# Mutating an antibody Fv against a bacterial N-acetyltransferase

The target was an N-acetyltransferase from the Terrabacteria group: MAAPEVRNDTDKQQYALVEDGEVIGFAAYEVDGDEIRFVHTEVDPAHRGGGHASILVEHALDDVRSGTLRVVPQCSYVAAWIDRHPDYQELTTR

The starting binder was an antibody Fv: VH: QITLKESGPTLVKPTQTLTLTCTFSGFSLSTPFLYVSWIRQPPGKALEWLASIGSKGDKYYNPSLKSRLTVTKDTSKNQVVLTMTNMDPVDTATYYCARLTFEGFYYWGQGTLVTVSS VL: DIQMTQSPSSLSTSVGDRVTITCRASQDIDDNLAWYQQKPGKAPKLLIYDADILMSGVASRFSGSGSGTDFTFTISSLQPEDVATYFCQQDYEFPFTFGQGTKLEIK

Backbone model:
């Protein structure tokens, strides 16, 4: 089984989680100055058991890490995810 | 404002078919990743998930009851319909419809008690 | 099917006390666990999802923890309005299954 893919859909301002050619989740964001604010996370409830929400957030934050924006975790899921993964907390303070 | 409401008979006889309708407002079944679900609770017992139907028409049934259940939707009427065949007194329960989202079953109807008795 | 086993089945304690309820899943469900409150004659109310994330508008005295198979729900300081039945639910896979509930009362 191929791993799901995460891509930055900048036209819609969201990271999309794609599995077998189908979007099964997204993390919506707003860019404001030097900040990227994650405002909403949505994953198809039929796909929760595969760890898909965590995969989506990890890849999105890895992509942000390669740039210069500071993360504002307004979405409660992203905030909780960062709390569980201390290696990513620096993204919120840089 | 999001609301859901169950409607249908409150008393059915053994062997009859139960048809329940969930009428909702404040959201559309065309919304991605949205499911309307049926959940029942026998008096004093645990909740039991029955079925879900999604915006793409995908359907999921509790395997223990699958042969007896049918869930359908009418997007234009904002309705989801549950049909349960061959009712038995053990099926006496409060039947809820609920909206399933990423967080879980956040929005619930008030529930309707269905009594199965001679 | 994934079985959800709660403990205790009932609990009677005093206002201001710390309340702890546990839930065990019959297999690893990662963080895919929700906690609900249900008052007599009412539909359940979702309090916590993904094991530890509080729903908007839920009082901060409620919290959850755990992952894998063992989960804990806590009320840090019991209030009179918290009298209810509390139960967990796994959303890891269909069929979604619920714990049998813990009835919480005030002495």
């Amino acid at each position: 089984m191929a791993a799901p893919e995460v891509r930055n859909d900048t036209d819609k301002q969201q990271y999309a989680l794609v599995e077998d050619g189908e979007v099964i989740g997204f993390a919506a964001y707003e860019v404001d100055g030097d900040e990227i604010r994650f405002v909403h996370t949505e994953v198809d409830p039929a796909h929760r058991g595969g760890g898909h929400a965590s995969i989506l957030v990890e890849h999105a934050l890895d992509d942000v890490r390669s740039g210069t924006l500071r993360v504002v975790p307004q979405c409660s899921y992203v905030a909780a995810w960062i709390d569980r993964h201390p290696d990513y907390q620096e993204l919120t303070t840089r | 404002q999001i609301t859901l409401k169950e409607s249908g008979p409150t008393l059915v006889k053994p062997t009859q078919t139960l048809t329940l309708t969930c009428t909702f407002s404040g959201f559309s079944l065309s919304t991605p990743f949205l499911y309307v679900s049926w959940i029942r609770q026998p008096p004093g017992k645990a909740l039991e998930w029955l079925a879900s139907i999604g915006s793409k028409g995908d359907k999921y049934y509790n395997p223990s009851l699958k042969s007896r259940l049918t869930v359908t939707k009418d997007t234009s009427k904002n309705q989801v319909v549950l049909t349960m065949t061959n009712m038995d007194p053990v099926d006496t329960a409060t039947y809820y419809c609920a909206r399933l989202t990423f967080e879980g079953f956040y929005y619930w109807g008030q529930g309707t008690l269905v009594t199965v008795s001679s | 099917d994934i079985q959800m086993t709660q403990s205790p089945s009932s609990l009677s304690t005093s206002v201001g006390d710390r309340v702890t309820i546990t839930c065990r899943a019959s297999q690893d469900i990662d963080d895919n666990l929700a906690w609900y409150q249900q008052k007599p004659g009412k539909a359940p109310k979702l309090l916590i999802y993904d094991a530890d994330i509080l729903m908007s508008g839920v009082a901060s005295r409620f919290s959850g923890s755990g992952s894998g198979t063992d989960f804990t729900f806590t009320i840090s300081s019991l209030q009179p309005e918290d009298v209810a039945t509390y139960f967990c639910q796994q959303d890891y896979e269909f069929p979604f299954t619920f714990g049998q509930g813990t009835k919480l009362e005030i002495k």

The site spanned target strands at Glu22 to Phe26 and Thr41 to Val43, a loop from Asp44 to Gly51 that included Arg48, and helical residues Ala53, Ser76, Tyr77, Ala80 and Arg84.

Binder residues are marked HC (heavy chain) or LC (light chain), and unmarked residues belong to the target. Numbering is sequential along each chain. All structures were computer models, and every outcome was predicted from them rather than measured. Each variant was built on and compared with the best design so far, called the reference.

## HC p.Asp58Gln

HC Asp58, in CDR-H2, had no lasting contact with the target. With glutamine in its place, the variant ranked better and became the reference. The new side chain only grazed Asp44, so the benefit may have come from removing a negative charge near that acidic residue.

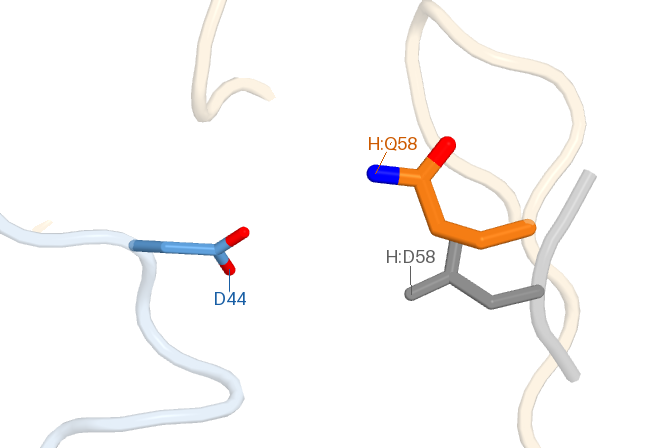
HC p.Asp58Gln is shown with the old side chain in gray, the new one in orange and target Asp44 in blue. In every panel, a dashed line is a polar contact in that particular model; a bond that most other predictions lack is treated as absent in the text.

## HC p.Phe102Trp / LC p.Asn32Gln

Tryptophan replaced HC Phe102, a CDR-H3 residue nestled against Val43, Arg48, Ala53 and Tyr77. Glutamine replaced LC Asn32, which hydrogen-bonded to Arg48 from CDR-L1. The pair was predicted to be severely damaging. Both positions kept their partners, but LC Asp50 lost its hold on Arg84. The larger side chains may have shifted the fit.

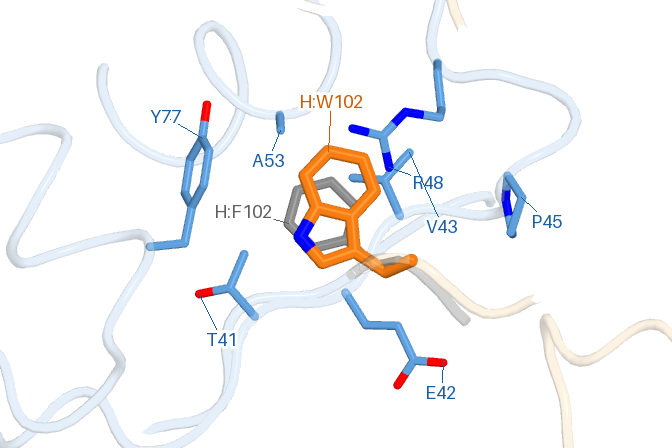
HC p.Phe102Trp is shown among target Glu42, Val43, Arg48, Ala53 and Tyr77.

## LC p.Asn32Glu / LC p.Tyr49Glu / LC p.Asp50Ile

Glutamates replaced LC Asn32 and framework residue LC Tyr49, hydrogen-bond partners of Arg48 and Ser76 respectively. Isoleucine replaced LC Asp50, which formed salt bridges from CDR-L2 to Arg48 and Arg84. This variant ranked worse. LC Glu32 gained a salt bridge to Arg48 and LC Ile50 leaned on Tyr77, but these apparently did not make up for the lost Ser76 bond and aspartate bridges.

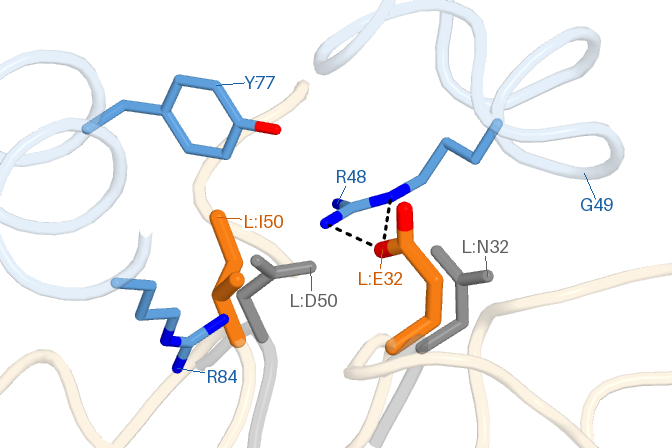
LC p.Asp50Ile / LC p.Asn32Glu is shown with target Arg48, Gly49, Tyr77 and Arg84.

## LC p.Tyr49Phe / LC p.Phe94Val

LC Tyr49 lost the hydroxyl available for bonding to Ser76, while LC Phe94, resting on Ala46 from CDR-L3, shrank to valine. The mutations were predicted to destabilize the complex. LC Phe49 only brushed Ser76 and Tyr77, and the valine seemed too short to reach Ala46. Either loss could have mattered.

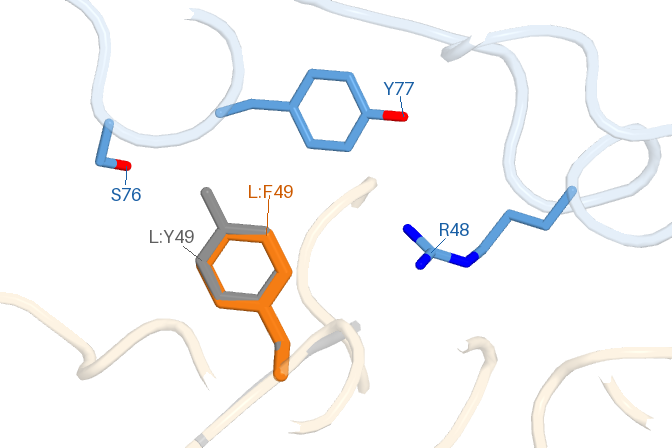
LC p.Tyr49Phe is shown beside target Arg48, Ser76 and Tyr77.

## HC p.Phe33Leu / LC p.Asp30Ser / LC p.Asp50Gln

HC Phe33, which lay across Val23 to Phe26, Glu42 and Asp44 from CDR-H1, became leucine. LC Asp30, with no regular partner, became serine, and LC Asp50, bridging Arg48 and Arg84, became glutamine. The combination was predicted to be tolerated, leaving the reference unchanged.

Leucine kept all the ring's partners except Val23, suggesting that a smaller hydrophobe could serve. LC Gln50 traded the salt bridges for contact with Tyr77, and other hydrogen bonds to Arg48 and Gly49 disappeared. The contacts did not explain why this cost so little.

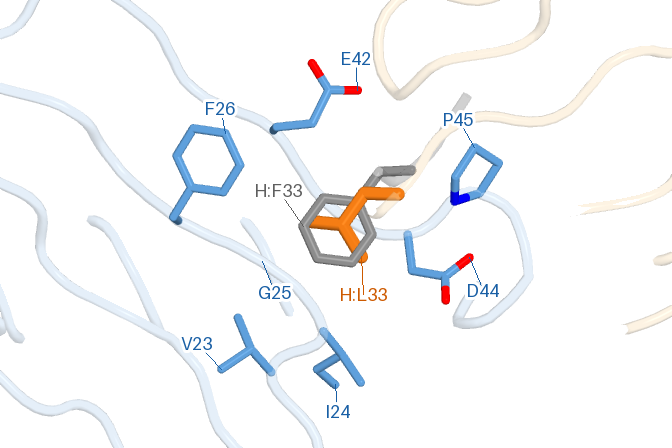
HC p.Phe33Leu is shown against target Val23 to Phe26, Glu42 and Asp44.

## HC p.Phe33Arg

The same strand-covering HC Phe33 was changed to arginine alone. The variant ranked far worse. Arginine formed a salt bridge with Glu42 but let go of Val23, Ile24 and Gly25, while HC Phe102 lost its packing against Val43, Arg48 and Ala53. A charge pair was probably a poor substitute for broad nonpolar coverage.

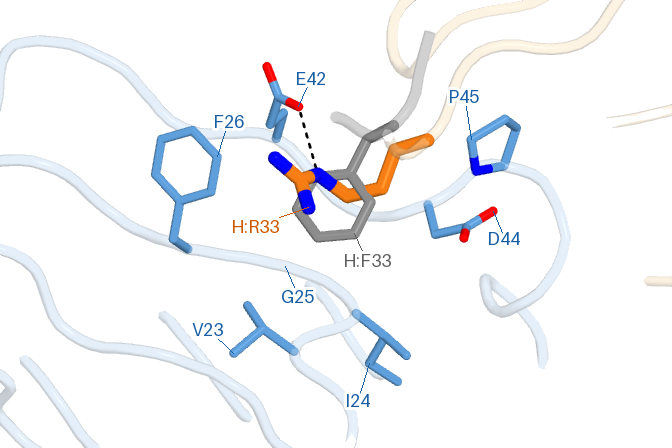
HC p.Phe33Arg is shown with target Val23 to Phe26, Glu42 and Asp44.

## HC p.Leu100Trp / HC p.Phe102Gln / LC p.Phe94Trp

Tryptophans replaced HC Leu100, which touched Pro45, and LC Phe94, which touched Ala46. HC Phe102, in the pocket between Val43 and Tyr77, became glutamine. Together they were predicted to destabilize the complex greatly. The tryptophans found no new partners. HC Gln102 bonded to the Thr41 backbone but gave up the pocket packing, a plausible source of the damage.

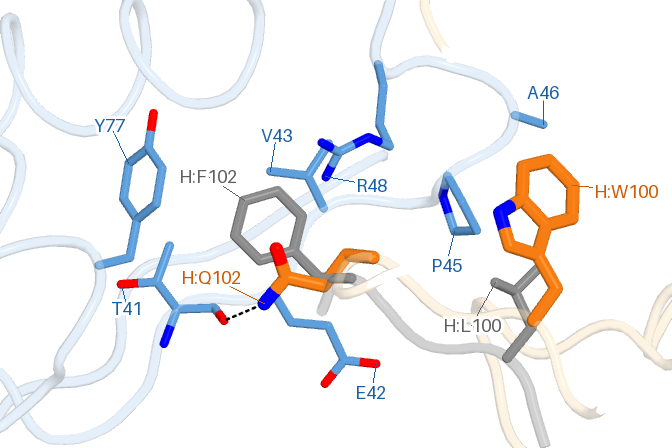
HC p.Phe102Gln / HC p.Leu100Trp is shown with target Thr41, Glu42, Pro45 and Arg48.

## HC p.Phe102Glu / LC p.Asp52Lys

The pocket-filling HC Phe102 became glutamate, and LC Asp52, salt-bridged to Arg84 from CDR-L2, became lysine. This pair was predicted to be highly damaging. HC Glu102 sat close to the like-charged Glu42, and both LC Lys52 and LC Asp50 lost their bonds to Arg84. Charge repulsion at either mutation may have compounded the lost hydrophobic packing.

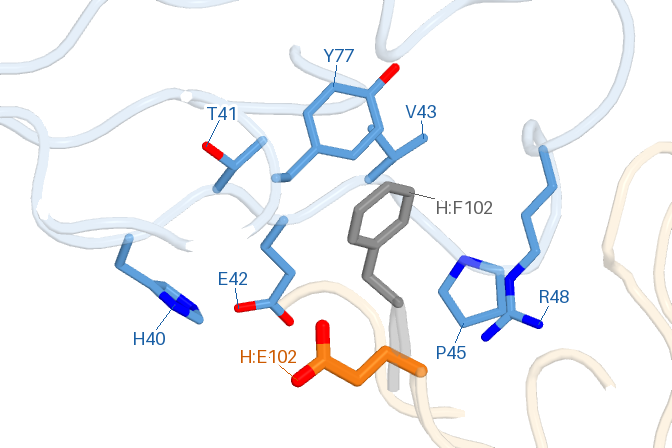
HC p.Phe102Glu is shown near target Glu42, Val43, Arg48 and Tyr77.

## HC p.Thr101Glu / HC p.Phe102Leu / LC p.Asp31Glu

Leucine replaced HC Phe102 at the pocket. Glutamates replaced HC Thr101, which skimmed Glu42 and Pro45, and LC Asp31, a salt-bridge partner of Arg84. The variant ranked about level with the reference and was not kept.

HC Leu102 lay against Thr41, Glu42 and Arg48, HC Glu101 brought a like charge near Glu42, and LC Glu31 hardly reached Arg84. Leucine perhaps preserved enough nonpolar contact without adding bulk.

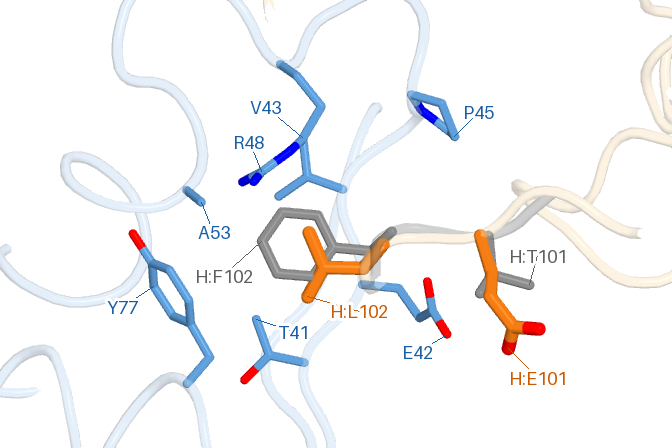
HC p.Phe102Leu / HC p.Thr101Glu is shown with target Thr41, Glu42, Pro45 and Arg48.

## HC p.Phe102His

Histidine replaced HC Phe102 against Val43, Arg48, Ala53 and Tyr77, with no other mutation. It was predicted to destabilize the complex sharply. Like glutamine, it bonded to the Thr41 backbone and abandoned the pocket packing, and LC Asp50 again parted from Arg84. This suggested that the position needed hydrophobicity more than it needed a ring.

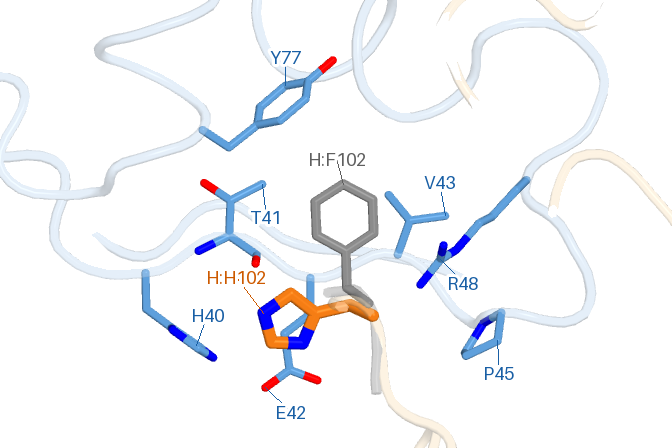
HC p.Phe102His is shown among target Thr41, Glu42, Val43, Arg48 and Tyr77.

## HC p.Tyr35Ile / LC p.Asp91Glu

HC Tyr35 in CDR-H1, which hydrogen-bonded to Asp44 and pressed against it and Pro45, became isoleucine. LC Asp91 in CDR-L3, salt-bridged to Arg48, became glutamate. The result ranked far worse. HC Ile35 touched Pro45 and Ala46 but lost Asp44. LC Glu91 kept its bridge, though its extra length may have disturbed the neighbors, since HC Phe102 stopped packing against Arg48 and LC Asn32 lost its bond there.

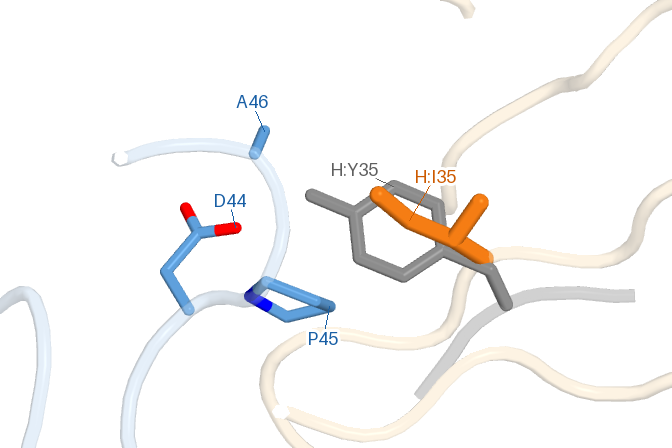
HC p.Tyr35Ile is shown beside target Asp44, Pro45 and Ala46.

## HC p.Tyr35Lys / LC p.Tyr92Arg / LC p.Phe96Leu

Lysine replaced HC Tyr35 at Asp44, arginine replaced LC Tyr92, whose backbone bonded to that of Gly49, and leucine replaced LC Phe96 at the edge of Pro45. The set was predicted to be severely damaging. The binder could not be placed reliably on the target, so there were no trustworthy contacts to explain why.

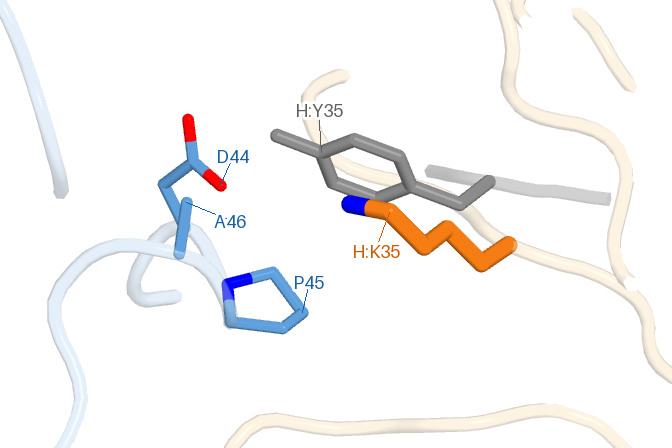
HC p.Tyr35Lys is shown with target Asp44, Pro45 and Ala46.

## HC p.Thr101Ile / LC p.Asn32Asp / LC p.Tyr92Asp

HC Thr101, in light contact with Glu42 and Pro45, became isoleucine. Aspartates replaced LC Asn32, bonded to Arg48, and LC Tyr92, lying against Gly49. The combination was predicted to be advantageous and became the reference.

LC Asp32 turned a hydrogen bond into a salt bridge with Arg48, and LC Asp50 gained contact with Tyr77. HC Ile101 and LC Asp92 only grazed the target. Adding charge beside Arg48 without adding length was a likely benefit, although no variant isolated it.

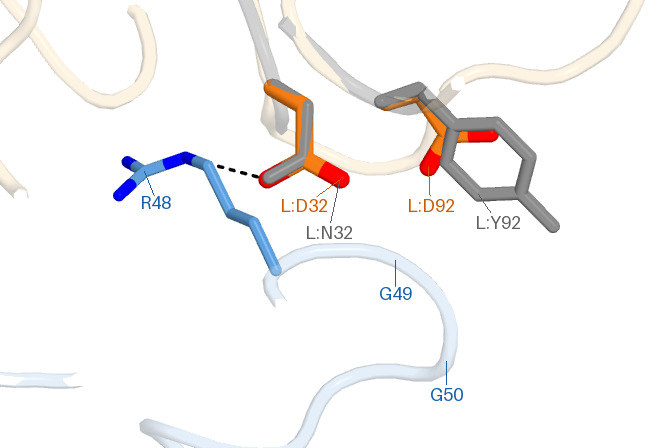
LC p.Asn32Asp / LC p.Tyr92Asp is shown with target Arg48, Gly49 and Gly50.

## LC p.Asp52Ser

Serine replaced LC Asp52, a salt-bridge partner of Arg84. The mutation was predicted to be tolerated, and the reference stayed as it was. Serine hydrogen-bonded to the same arginine, so a neutral polar contact appeared sufficient here.

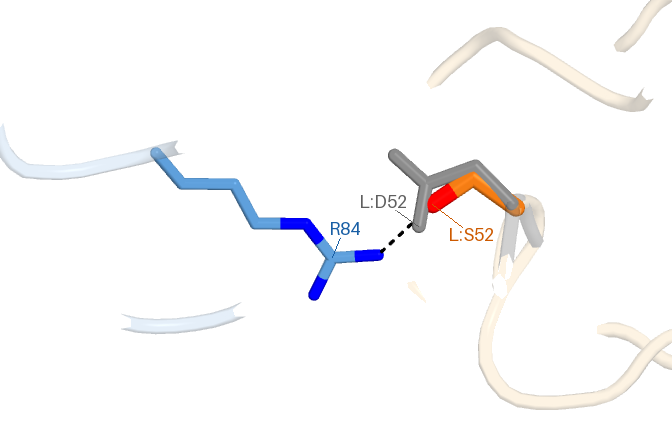
LC p.Asp52Ser is shown beside target Arg84.

## HC p.Phe33Leu / LC p.Asp91Leu

Leucines replaced HC Phe33, on the target's strands, and LC Asp91, paired with Arg48. This variant ranked worse. HC Leu33 lost Val23 and Ile24. LC Leu91 still touched Arg48 but could form no salt bridge, and LC Asp50 lost its own bridge to that residue. Because HC Leu33 had been tolerated in another combination, the missing charge seemed the likelier cause.

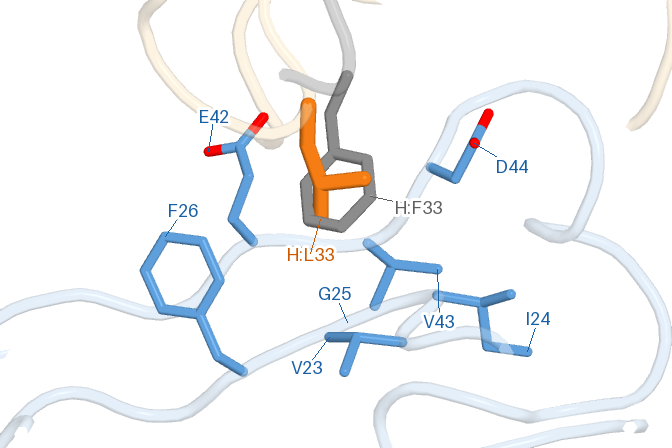
HC p.Phe33Leu is shown against target Val23 to Phe26 and Glu42 to Asp44.

## HC p.Tyr106Asp / LC p.Asp31Tyr

HC Tyr106, a CDR-H3 residue with no persistent target contact, became aspartate. LC Asp31, salt-bridged to Arg84, became tyrosine. The pair was predicted to stabilize the complex and was carried forward as the reference.

LC Tyr31 lay against Arg84, as aromatic rings often do with arginine, while HC Asp106 still had no partner. The contacts did not reveal which mutation supplied the gain.

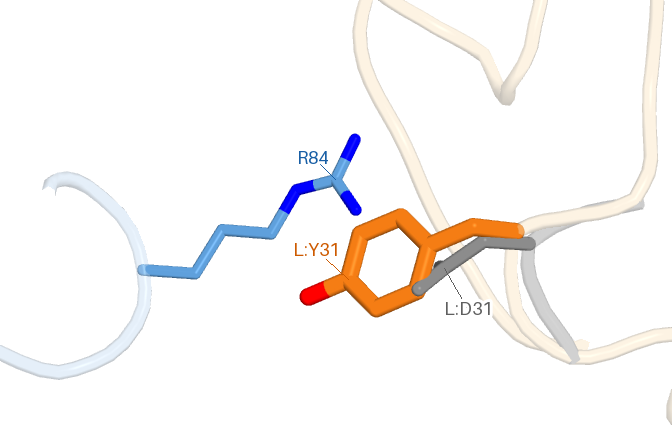
LC p.Asp31Tyr is shown beside target Arg84.

## HC p.Phe33Leu / LC p.Tyr49Phe

Leucine again replaced HC Phe33 over Val23 to Phe26 and Asp44, while phenylalanine replaced LC Tyr49, the partner of Ser76. The variant ranked about the same and was not adopted. Leucine held on to Ile24, Phe26 and Asp44, but the Ser76 hydrogen bond vanished. That bond thus looked dispensable, hinting that LC p.Phe94Val had been the costlier half of the earlier pairing.

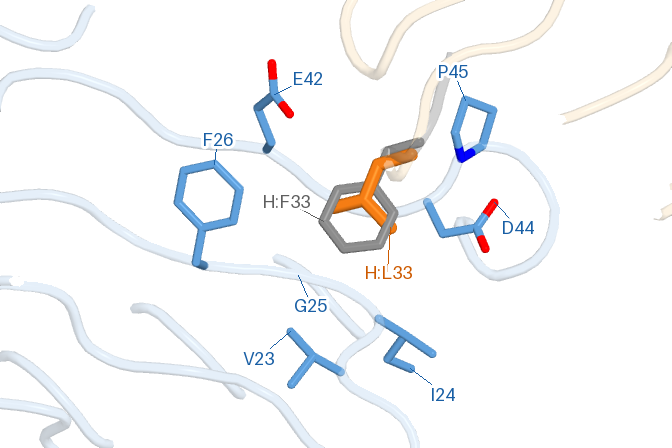
HC p.Phe33Leu is shown with target Ile24, Phe26, Glu42 and Asp44.

## LC p.Tyr31Thr / LC p.Phe94Trp

LC Tyr31, against Arg84, became threonine, and LC Phe94, against Ala46, became tryptophan. These mutations were predicted to be tolerated but did not displace the reference. Tryptophan maintained the Ala46 contact, threonine scarcely reached Arg84, and LC Asp92 lost a backbone bond to Gly49 present in the reference. An aromatic partner for Arg84 therefore seemed optional.

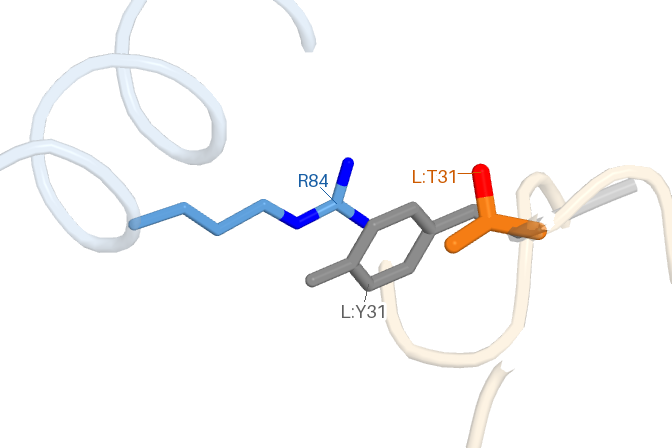
LC p.Tyr31Thr is shown beside target Arg84.

## The final design and what the predictions favored

The best design carried HC p.Asp58Gln / HC p.Thr101Ile / HC p.Tyr106Asp / LC p.Asp31Tyr / LC p.Asn32Asp / LC p.Tyr92Asp. It ranked far better than the start, and its interface was modeled with confidence.

Its sequence was: VH: QITLKESGPTLVKPTQTLTLTCTFSGFSLSTPFLYVSWIRQPPGKALEWLASIGSKGQKYYNPSLKSRLTVTKDTSKNQVVLTMTNMDPVDTATYYCARLIFEGFDYWGQGTLVTVSS VL: DIQMTQSPSSLSTSVGDRVTITCRASQDIDYDLAWYQQKPGKAPKLLIYDADILMSGVASRFSGSGSGTDFTFTISSLQPEDVATYFCQQDDEFPFTFGQGTKLEIK

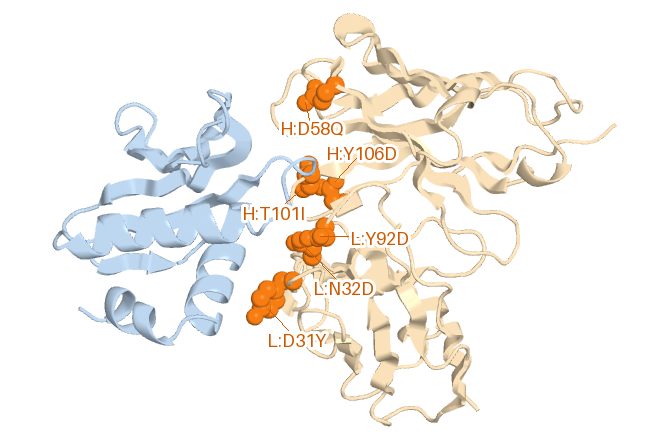
The whole final complex is shown with the target in pale blue, the binder in pale orange and the side chains that differ from the start as orange spheres.

On the heavy chain, the predictions favored hydrophobic side chains at HC 33, over the target's strands, and HC 102, beside Val43 and Tyr77. Phenylalanine suited both, and leucine was tolerated in some combinations. HC Tyr35 looked worth keeping against Asp44, though it was never changed alone. HC Lys56, HC Tyr60 and HC Leu100 completed this side at Glu22, Ala46 and Pro45 respectively, and neutral glutamine outranked aspartate at HC 58.

On the light chain, the predictions favored short acidic side chains around Arg48, supplied by LC Asp32, LC Asp50 and LC Asp91, and an aromatic residue at LC 94 large enough to reach Ala46. The partners of Arg84 and Ser76 were more forgiving.

The clearest things to avoid were arginine at HC 33 and polar side chains at HC 102. Tryptophan at HC 102, replacing HC Tyr35 and removing the charge at LC 91 were also suspect, although that evidence came only from combined mutations. In these models, a new hydrogen bond or salt bridge did not repay the loss of a hydrophobic anchor.